User: The target is the CRISPR system Cms protein Csm2 from a Candidatus Lokiarchaeota archaeon.

Target sequence: MARNEYKVHQKVKDNTDDLLEGNGRLIVDVSEDIGKQTSGRYGVTTNQIRRIFGDLKRYQYREFDPDKIQLIRPKLAYTFSRHNRYQGIDLLLGTIDYLIDKVKTGDQFTNIVNLFESILAYHKKYGGK

Starting minibinder: SEEEEEEEEFLEDHAEAMEILREGVREMIAEGDTPRDILLYQRDYARQLLFEYRDEPAEYVRYVADSLAAAIEAFKEYARANQ

Predicted starting complex, target first:
């Protein structure tokens, strides 16, 4: 039930399958929106996003296992549980949690990692620090 | 001055970015990931970090690149010593 308290980006919810299958136009649109909504007054630092990206990447080098990648979800929740809960971090964590729950294949996982790489780039574009 | 402020911000961001890489490597070692996979992680992290700095002054980009190369070489030495 605690997972249901996080925000999930609406365009991600509406287009989950296309995003998981690597629709590049959608990845760009979503990552720009999330980049905006995590920067500035929304309070997510670039290094917080780098930590999330690192956690995703280390699973990418292992043999893909859709059950083992679920272990990312509680790790992220724990890592950020003691910090100020800005609107941007709730959106970012909720969207990651939602997507990881839906991943069934290694290619889908790679597409999610690509999405978060793009989020980091757009976060810097919109003044993230 | 504005240049001093930018340099301080760069150095702080860079230091934390390198600590994140080091933490990730330590976690992969502790979990028994192969040296090959750890090198791949470092390479991909380095690629992303250099991409983030692509529009920064060349001196900053070189400093980041040198730091990343040194970290990768340090890991290679560690891996050889602990085979």

Advisor: All structures and binding outcomes here are computed predictions, not measurements.

User: What happens if the binder takes Glu31 to Gln, Asp37 to Asn and Ser67 to Glu?

Advisor: Glu31 forms a salt bridge with target Arg62, Asp37 rests against target Tyr61, and Ser67 has no steady contact. The mutant is a better predicted binder and becomes the incumbent, the base for further changes. Gln31 only grazes Arg62, but Asn37 adds a hydrogen bond to Tyr61's backbone. Its amide can donate where aspartate cannot, which may help, though no change is isolated.

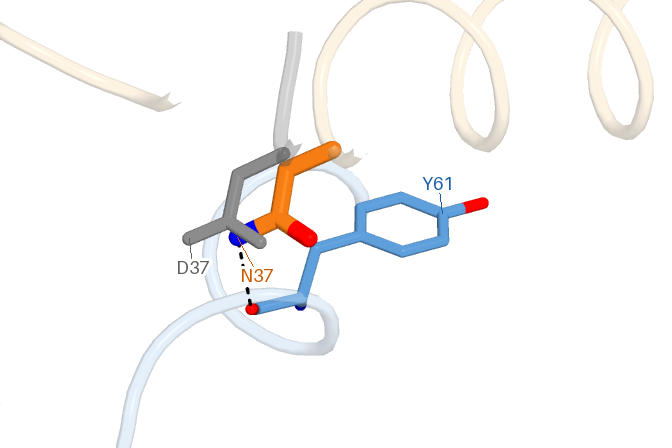
Asp37 to Asn beside target Tyr61, with the old side chain gray, the new one orange and target residues blue. Here and below, any dashes link polar atoms that lie close in one sampled model; the description keeps to bonds found in a majority of the models.

User: What about Glu23 to Trp, Asp44 to Asn and Tyr53 to Glu?

Advisor: Glu23 pairs with target Arg51, Asp44 hydrogen-bonds to target Tyr61, and Tyr53 touches target Lys124. These changes are predicted to destabilize the complex greatly. Asn44 keeps the hydrogen bond and Glu53 bridges target Arg50 and Lys124, but Trp23 finds no partner. Losing the Arg51 salt bridge may outweigh the gains.

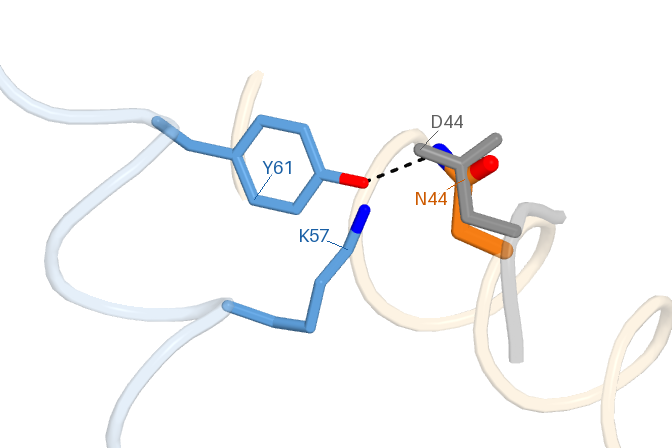
Asp44 to Asn, with target Lys57 and Tyr61.

User: And Ile20 to Glu alone?

Advisor: Ile20, in helix 1, lies against target Asn47, Arg50 and Arg51. This is a far poorer predicted binder. Glu20 bridges target Arg51 and Arg58, while binder Glu16 loses its own Arg51 bridge. Nonpolar packing apparently matters more here than another charge.

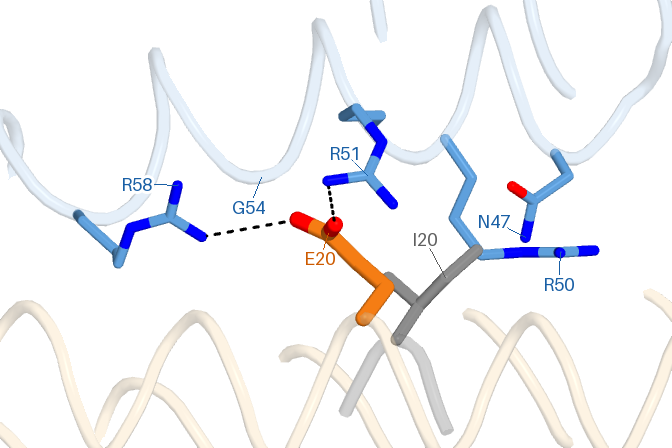
Ile20 to Glu among target Asn47, Arg50, Arg51, Gly54 and Arg58.

User: How do Glu16 to Gln, Asn37 to Asp and Tyr45 to Phe fare?

Advisor: Glu16 touches target Asn47 and bridges target Arg51, Asn37 bonds to target Tyr61's backbone, and Tyr45 leans on target Arg50. The set is predicted to destabilize the complex. Gln16 hydrogen-bonds to Asn47, but the salt bridge, backbone bond and ring contact disappear. Any of those losses could contribute.

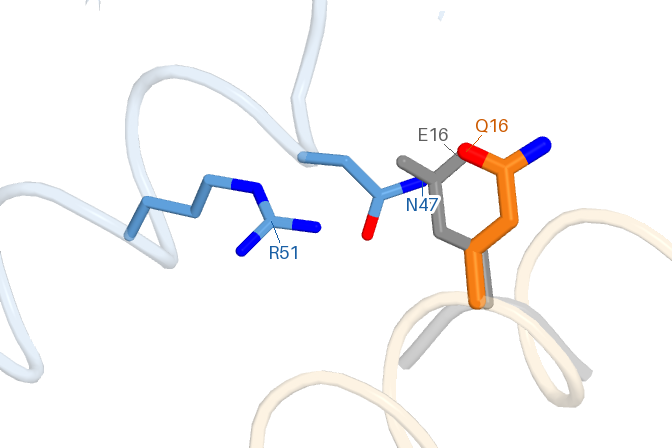
Glu16 to Gln near target Asn47 and Arg51.

User: What of Glu16 to Gln, Glu23 to Pro and Glu52 to Lys?

Advisor: Glu16 and Glu23 pair with target Arg51, and Glu52 with target Arg50. The mutant is a much poorer predicted binder and cannot be placed reliably. Plausibly, removing three acids weakens attraction to the arginines while proline disrupts helix 1.

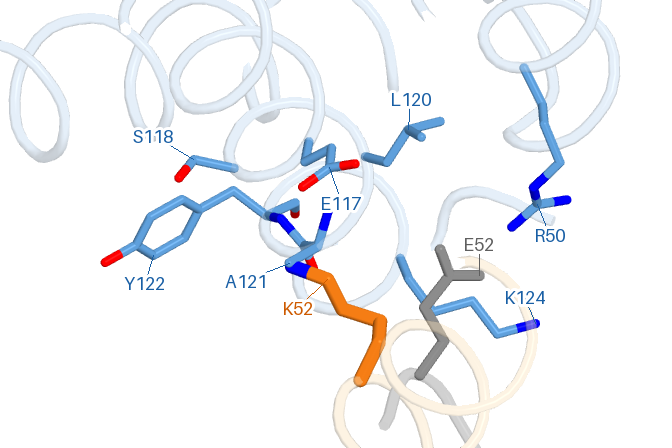
Glu52 to Lys, overlaid on the incumbent's pose, with target Arg50, Glu117, Ser118, Leu120, Ala121, Tyr122 and Lys124.

User: And Glu9 to Met with Glu23 to Ile?

Advisor: Glu9 bridges target Lys129, and Glu23 target Arg51. The pair is predicted to destabilize the complex. Met9 still touches Lys129, whereas Ile23 makes no lasting contact. Nonpolar side chains seem unable to replace these charge pairs.

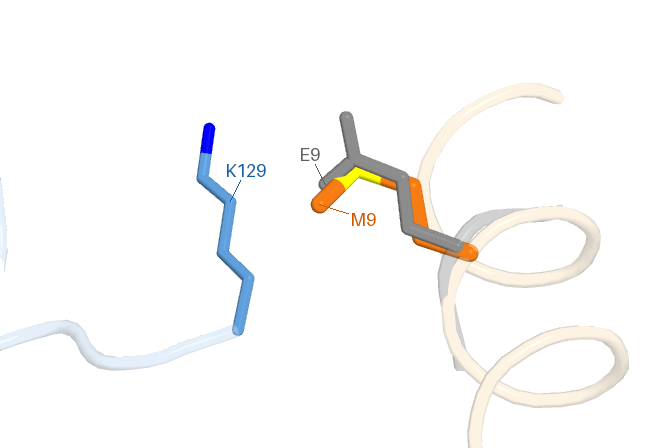
Glu9 to Met beside target Lys129.

User: What do Tyr45 to Phe and Glu52 to Asp do?

Advisor: Both meet target Arg50 from helix 2, Tyr45 through packing and Glu52 through a salt bridge. Predicted stability is essentially unchanged, so the incumbent stays. Asp52 keeps the bridge, and binder Leu49 settles against Arg50, perhaps compensating as Phe45 draws back.

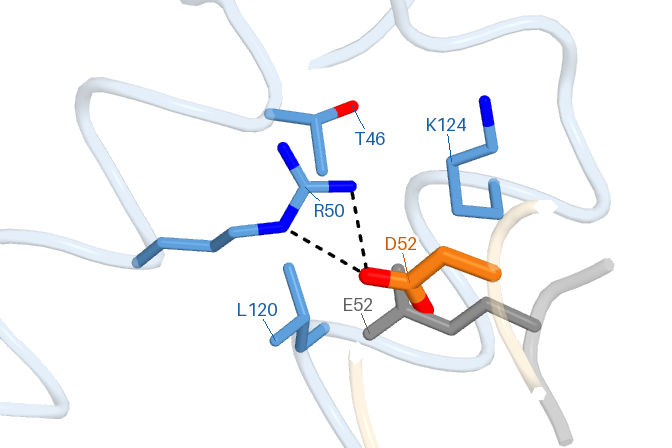
Glu52 to Asp, with target Thr46, Arg50, Leu120 and Lys124.

User: How about Glu19 to Asn and Glu23 to Gln?

Advisor: Glu19 has no regular partner, while Glu23 bridges target Arg51. The result is a poorer predicted binder. Asn19 remains unengaged and Gln23 hydrogen-bonds to Arg51. Since glutamine preserves size, the charge at 23 probably matters, though the other change may contribute.

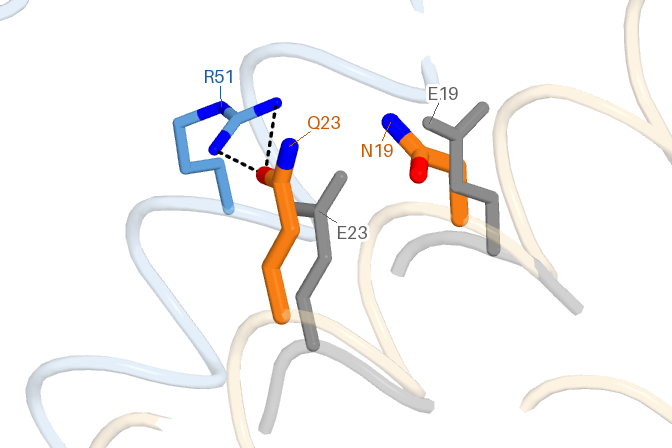
Glu23 to Gln and Glu19 to Asn, with target Arg51.

User: And Leu49 to Ala?

Advisor: Leu49 only brushes target Arg50. The change is predicted to destabilize the complex. Ala49 has no steady target contact, but so small a loss hardly explains the outcome. Leucine may support the binder's own helix packing.

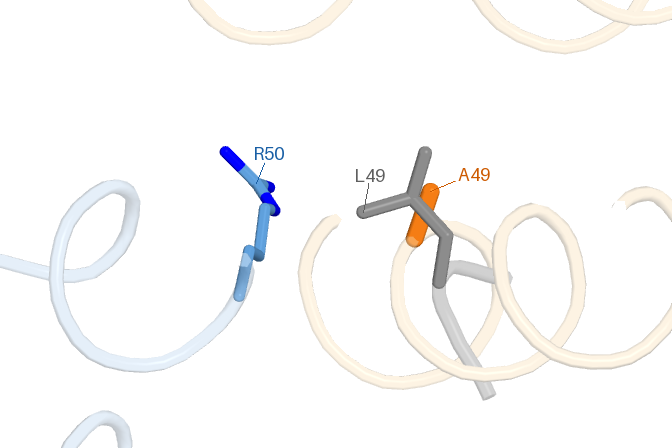
Leu49 to Ala near target Arg50.

User: What about Met28 to Trp with Tyr53 to Val?

Advisor: Met28 rests on target Arg58, and Tyr53 on target Lys124. This mutant is a poorer predicted binder. Trp28 spreads across target Lys57, Arg58 and Tyr61, but Val53 loses Lys124 and binder Ile20 leaves target Arg50. The broader packing may not repay those losses.

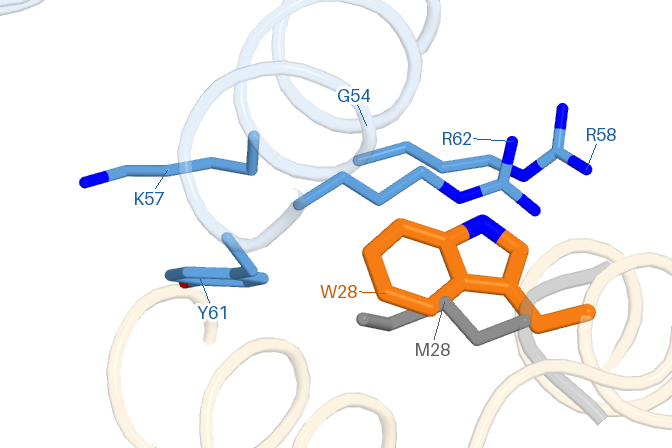
Met28 to Trp among target Gly54, Lys57, Arg58, Tyr61 and Arg62.

User: And Glu16 to Leu, Met28 to Gln and Tyr41 to Ile?

Advisor: Glu16 contacts target Asn47 and Arg51, and Met28 target Arg58. Tyr41 lies against target Lys57, Arg58 and Tyr61, hydrogen-bonding to the arginine. The combination is predicted to destabilize the complex severely. No dependable arrangement emerges, possibly because two contact patches are disturbed at once.

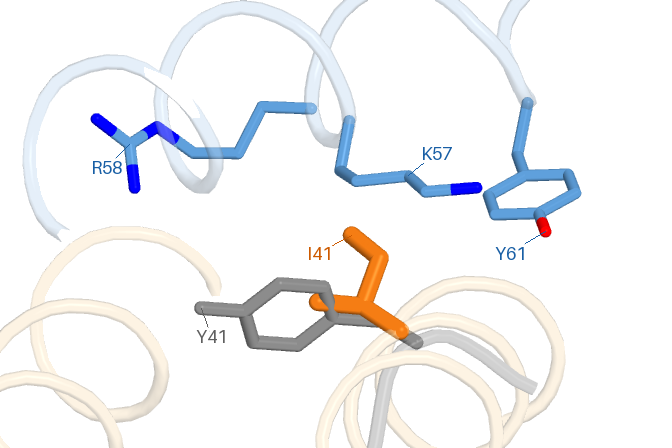
Tyr41 to Ile, with target Lys57, Arg58 and Tyr61.

User: What comes of Ile20 to His, Tyr45 to Asp and Phe51 to Trp?

Advisor: Ile20 touches target Asn47, Arg50 and Arg51, Tyr45 shares Arg50, and Phe51 skims target Ala121. This is a far poorer predicted binder. His20 hydrogen-bonds to target Asp55 and Arg51's backbone, Asp45 bridges Arg50, and Trp51 meets target Ala121 and Lys124. However, the binder shifts and its Glu9 loses target Lys129, suggesting the new contacts compromise the overall fit.

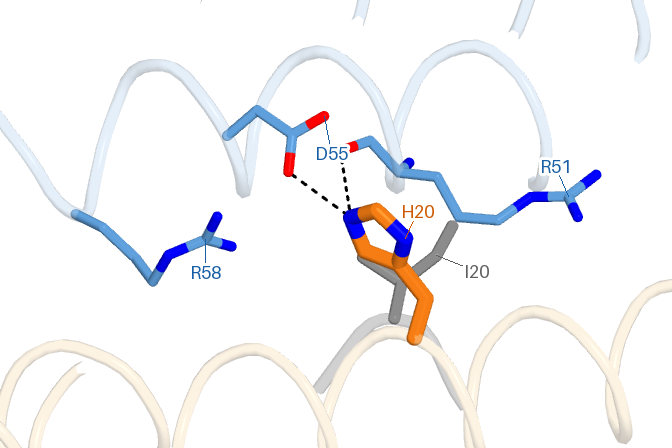
Ile20 to His, with the old binder overlaid on the new pose, beside target Arg51, Asp55 and Arg58.

User: And Ala17 to Gln?

Advisor: Ala17, in helix 1, scarcely reaches target Asn47 and Arg50. The change is predicted to stabilize the complex and joins the incumbent. Gln17 hydrogen-bonds to Asn47, while binder Asp13 gives up a bond to it. The longer amide probably suits this polar partner.

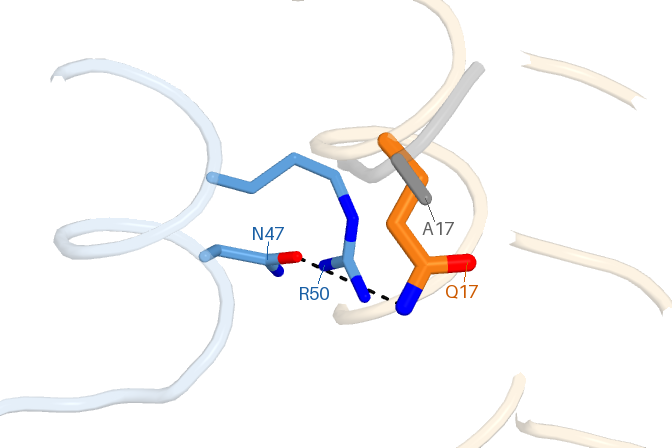
Ala17 to Gln beside target Asn47 and Arg50.

User: How do Ile20 to Pro, Asn37 to Ala and Glu56 to Asp fare?

Advisor: Ile20 contacts target Asn47, Arg50 and Arg51, Asn37 holds target Tyr61, and Glu56 grazes target Lys124 from a loop. The mutant is a much poorer predicted binder, with no trustworthy placement. Proline likely distorts helix 1, and alanine cannot supply Asn37's side-chain hydrogen bond.

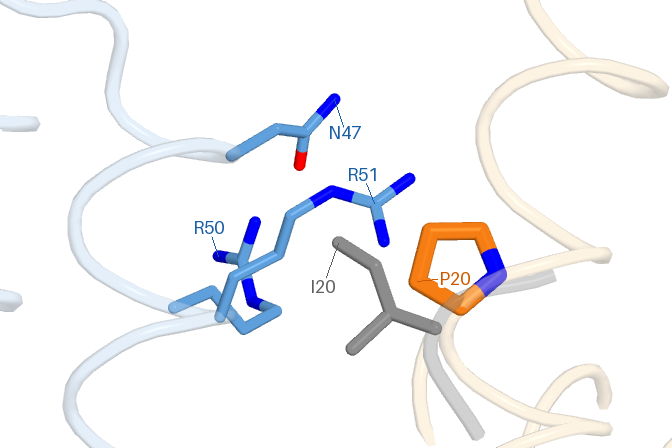
Ile20 to Pro, overlaid on the incumbent's pose, with target Asn47, Arg50 and Arg51.

User: What about Gln17 to Ala with Glu73 to Arg?

Advisor: Gln17 bonds to target Asn47, while Glu73, in helix 3, has no steady target contact. The pair is predicted to destabilize the complex greatly. Ala17 loses that bond and touches target Arg50, and Arg73 stays unengaged. The drop exceeds Gln17's earlier gain, so added positive charge may also hurt against this basic site.

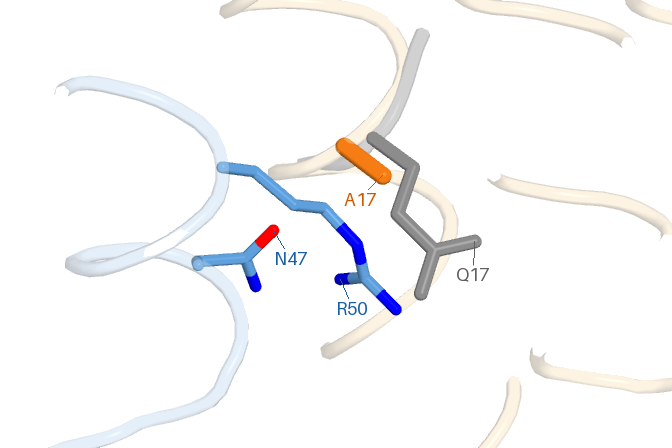
Gln17 to Ala beside target Asn47 and Arg50.

User: And Gln48 to Val?

Advisor: Gln48, in helix 2, sits against target Leu120. This makes a poorer predicted binder. Val48 meets target Phe53 instead, and binder Tyr41 loses target Lys57. Valine's shorter reach or weaker helix preference could be responsible.

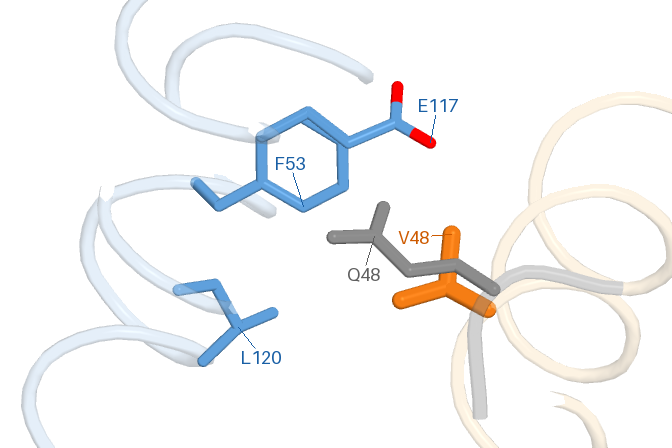
Gln48 to Val, with target Phe53, Glu117 and Leu120.

User: What do Tyr45 to Phe and Glu52 to Ser do?

Advisor: Tyr45 leans on target Arg50, while Glu52 bridges that arginine and touches target Leu120. The changes are predicted to stabilize the complex, giving a new incumbent. Phe45 keeps the packing, Ser52 makes only glancing contacts, and binder Gln48 gains a hydrogen bond to Arg50. Serine may leave room for that bond, though neither change is isolated.

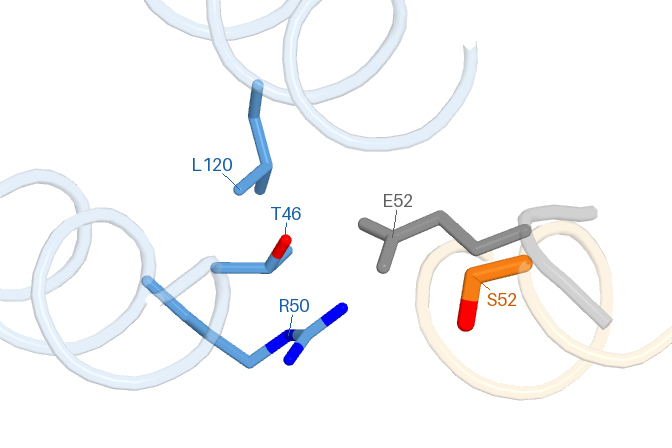
Glu52 to Ser, with target Thr46, Arg50 and Leu120.

User: Which design is best overall?

Advisor: This incumbent is a far better predicted binder than the start. It carries Ala17 to Gln, Glu31 to Gln, Asp37 to Asn, Tyr45 to Phe, Glu52 to Ser and Ser67 to Glu.

Final sequence: SEEEEEEEEFLEDHAEQMEILREGVREMIAQGDTPRNILLYQRDFARQLLFSYRDEPAEYVRYVADELAAAIEAFKEYARANQ

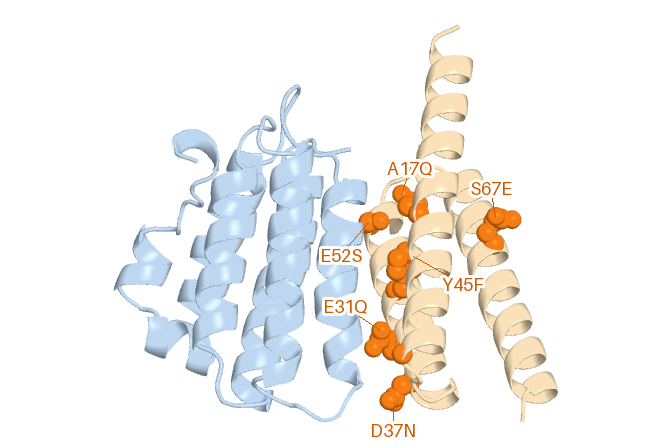
The final complex, with the target pale blue, the binder pale orange and side chains that differ from the start as orange spheres.

User: What does this target want from a binder?

Advisor: The predictions favor well-placed acids facing its basic surface: binder Glu9 at target Lys129, Glu23 at target Arg51, Glu27 at target Arg58, Arg62 and Lys75, Asp33 at target Arg62, and Asp44 at target Lys57.

Between these, they favor nonpolar or aromatic packing, with Ile20 against target Asn47 and Arg51, Phe45 against target Arg50, and Met28, Leu40 and Tyr41 around target Arg58 and Tyr61. Amides suit binder positions 17, 37 and 48, which hydrogen-bond to the target's Asn47, Tyr61 backbone and Arg50, respectively. Several of these preferences rest only on modelled contacts or combined changes.

The predictions disfavor proline in helix 1, polar replacements for Ile20, losing Glu23's charge, shortening Gln48 or Leu49, and probably adding positive charge. They tend not to reward new salt bridges or bulky rings that come at the expense of existing contacts.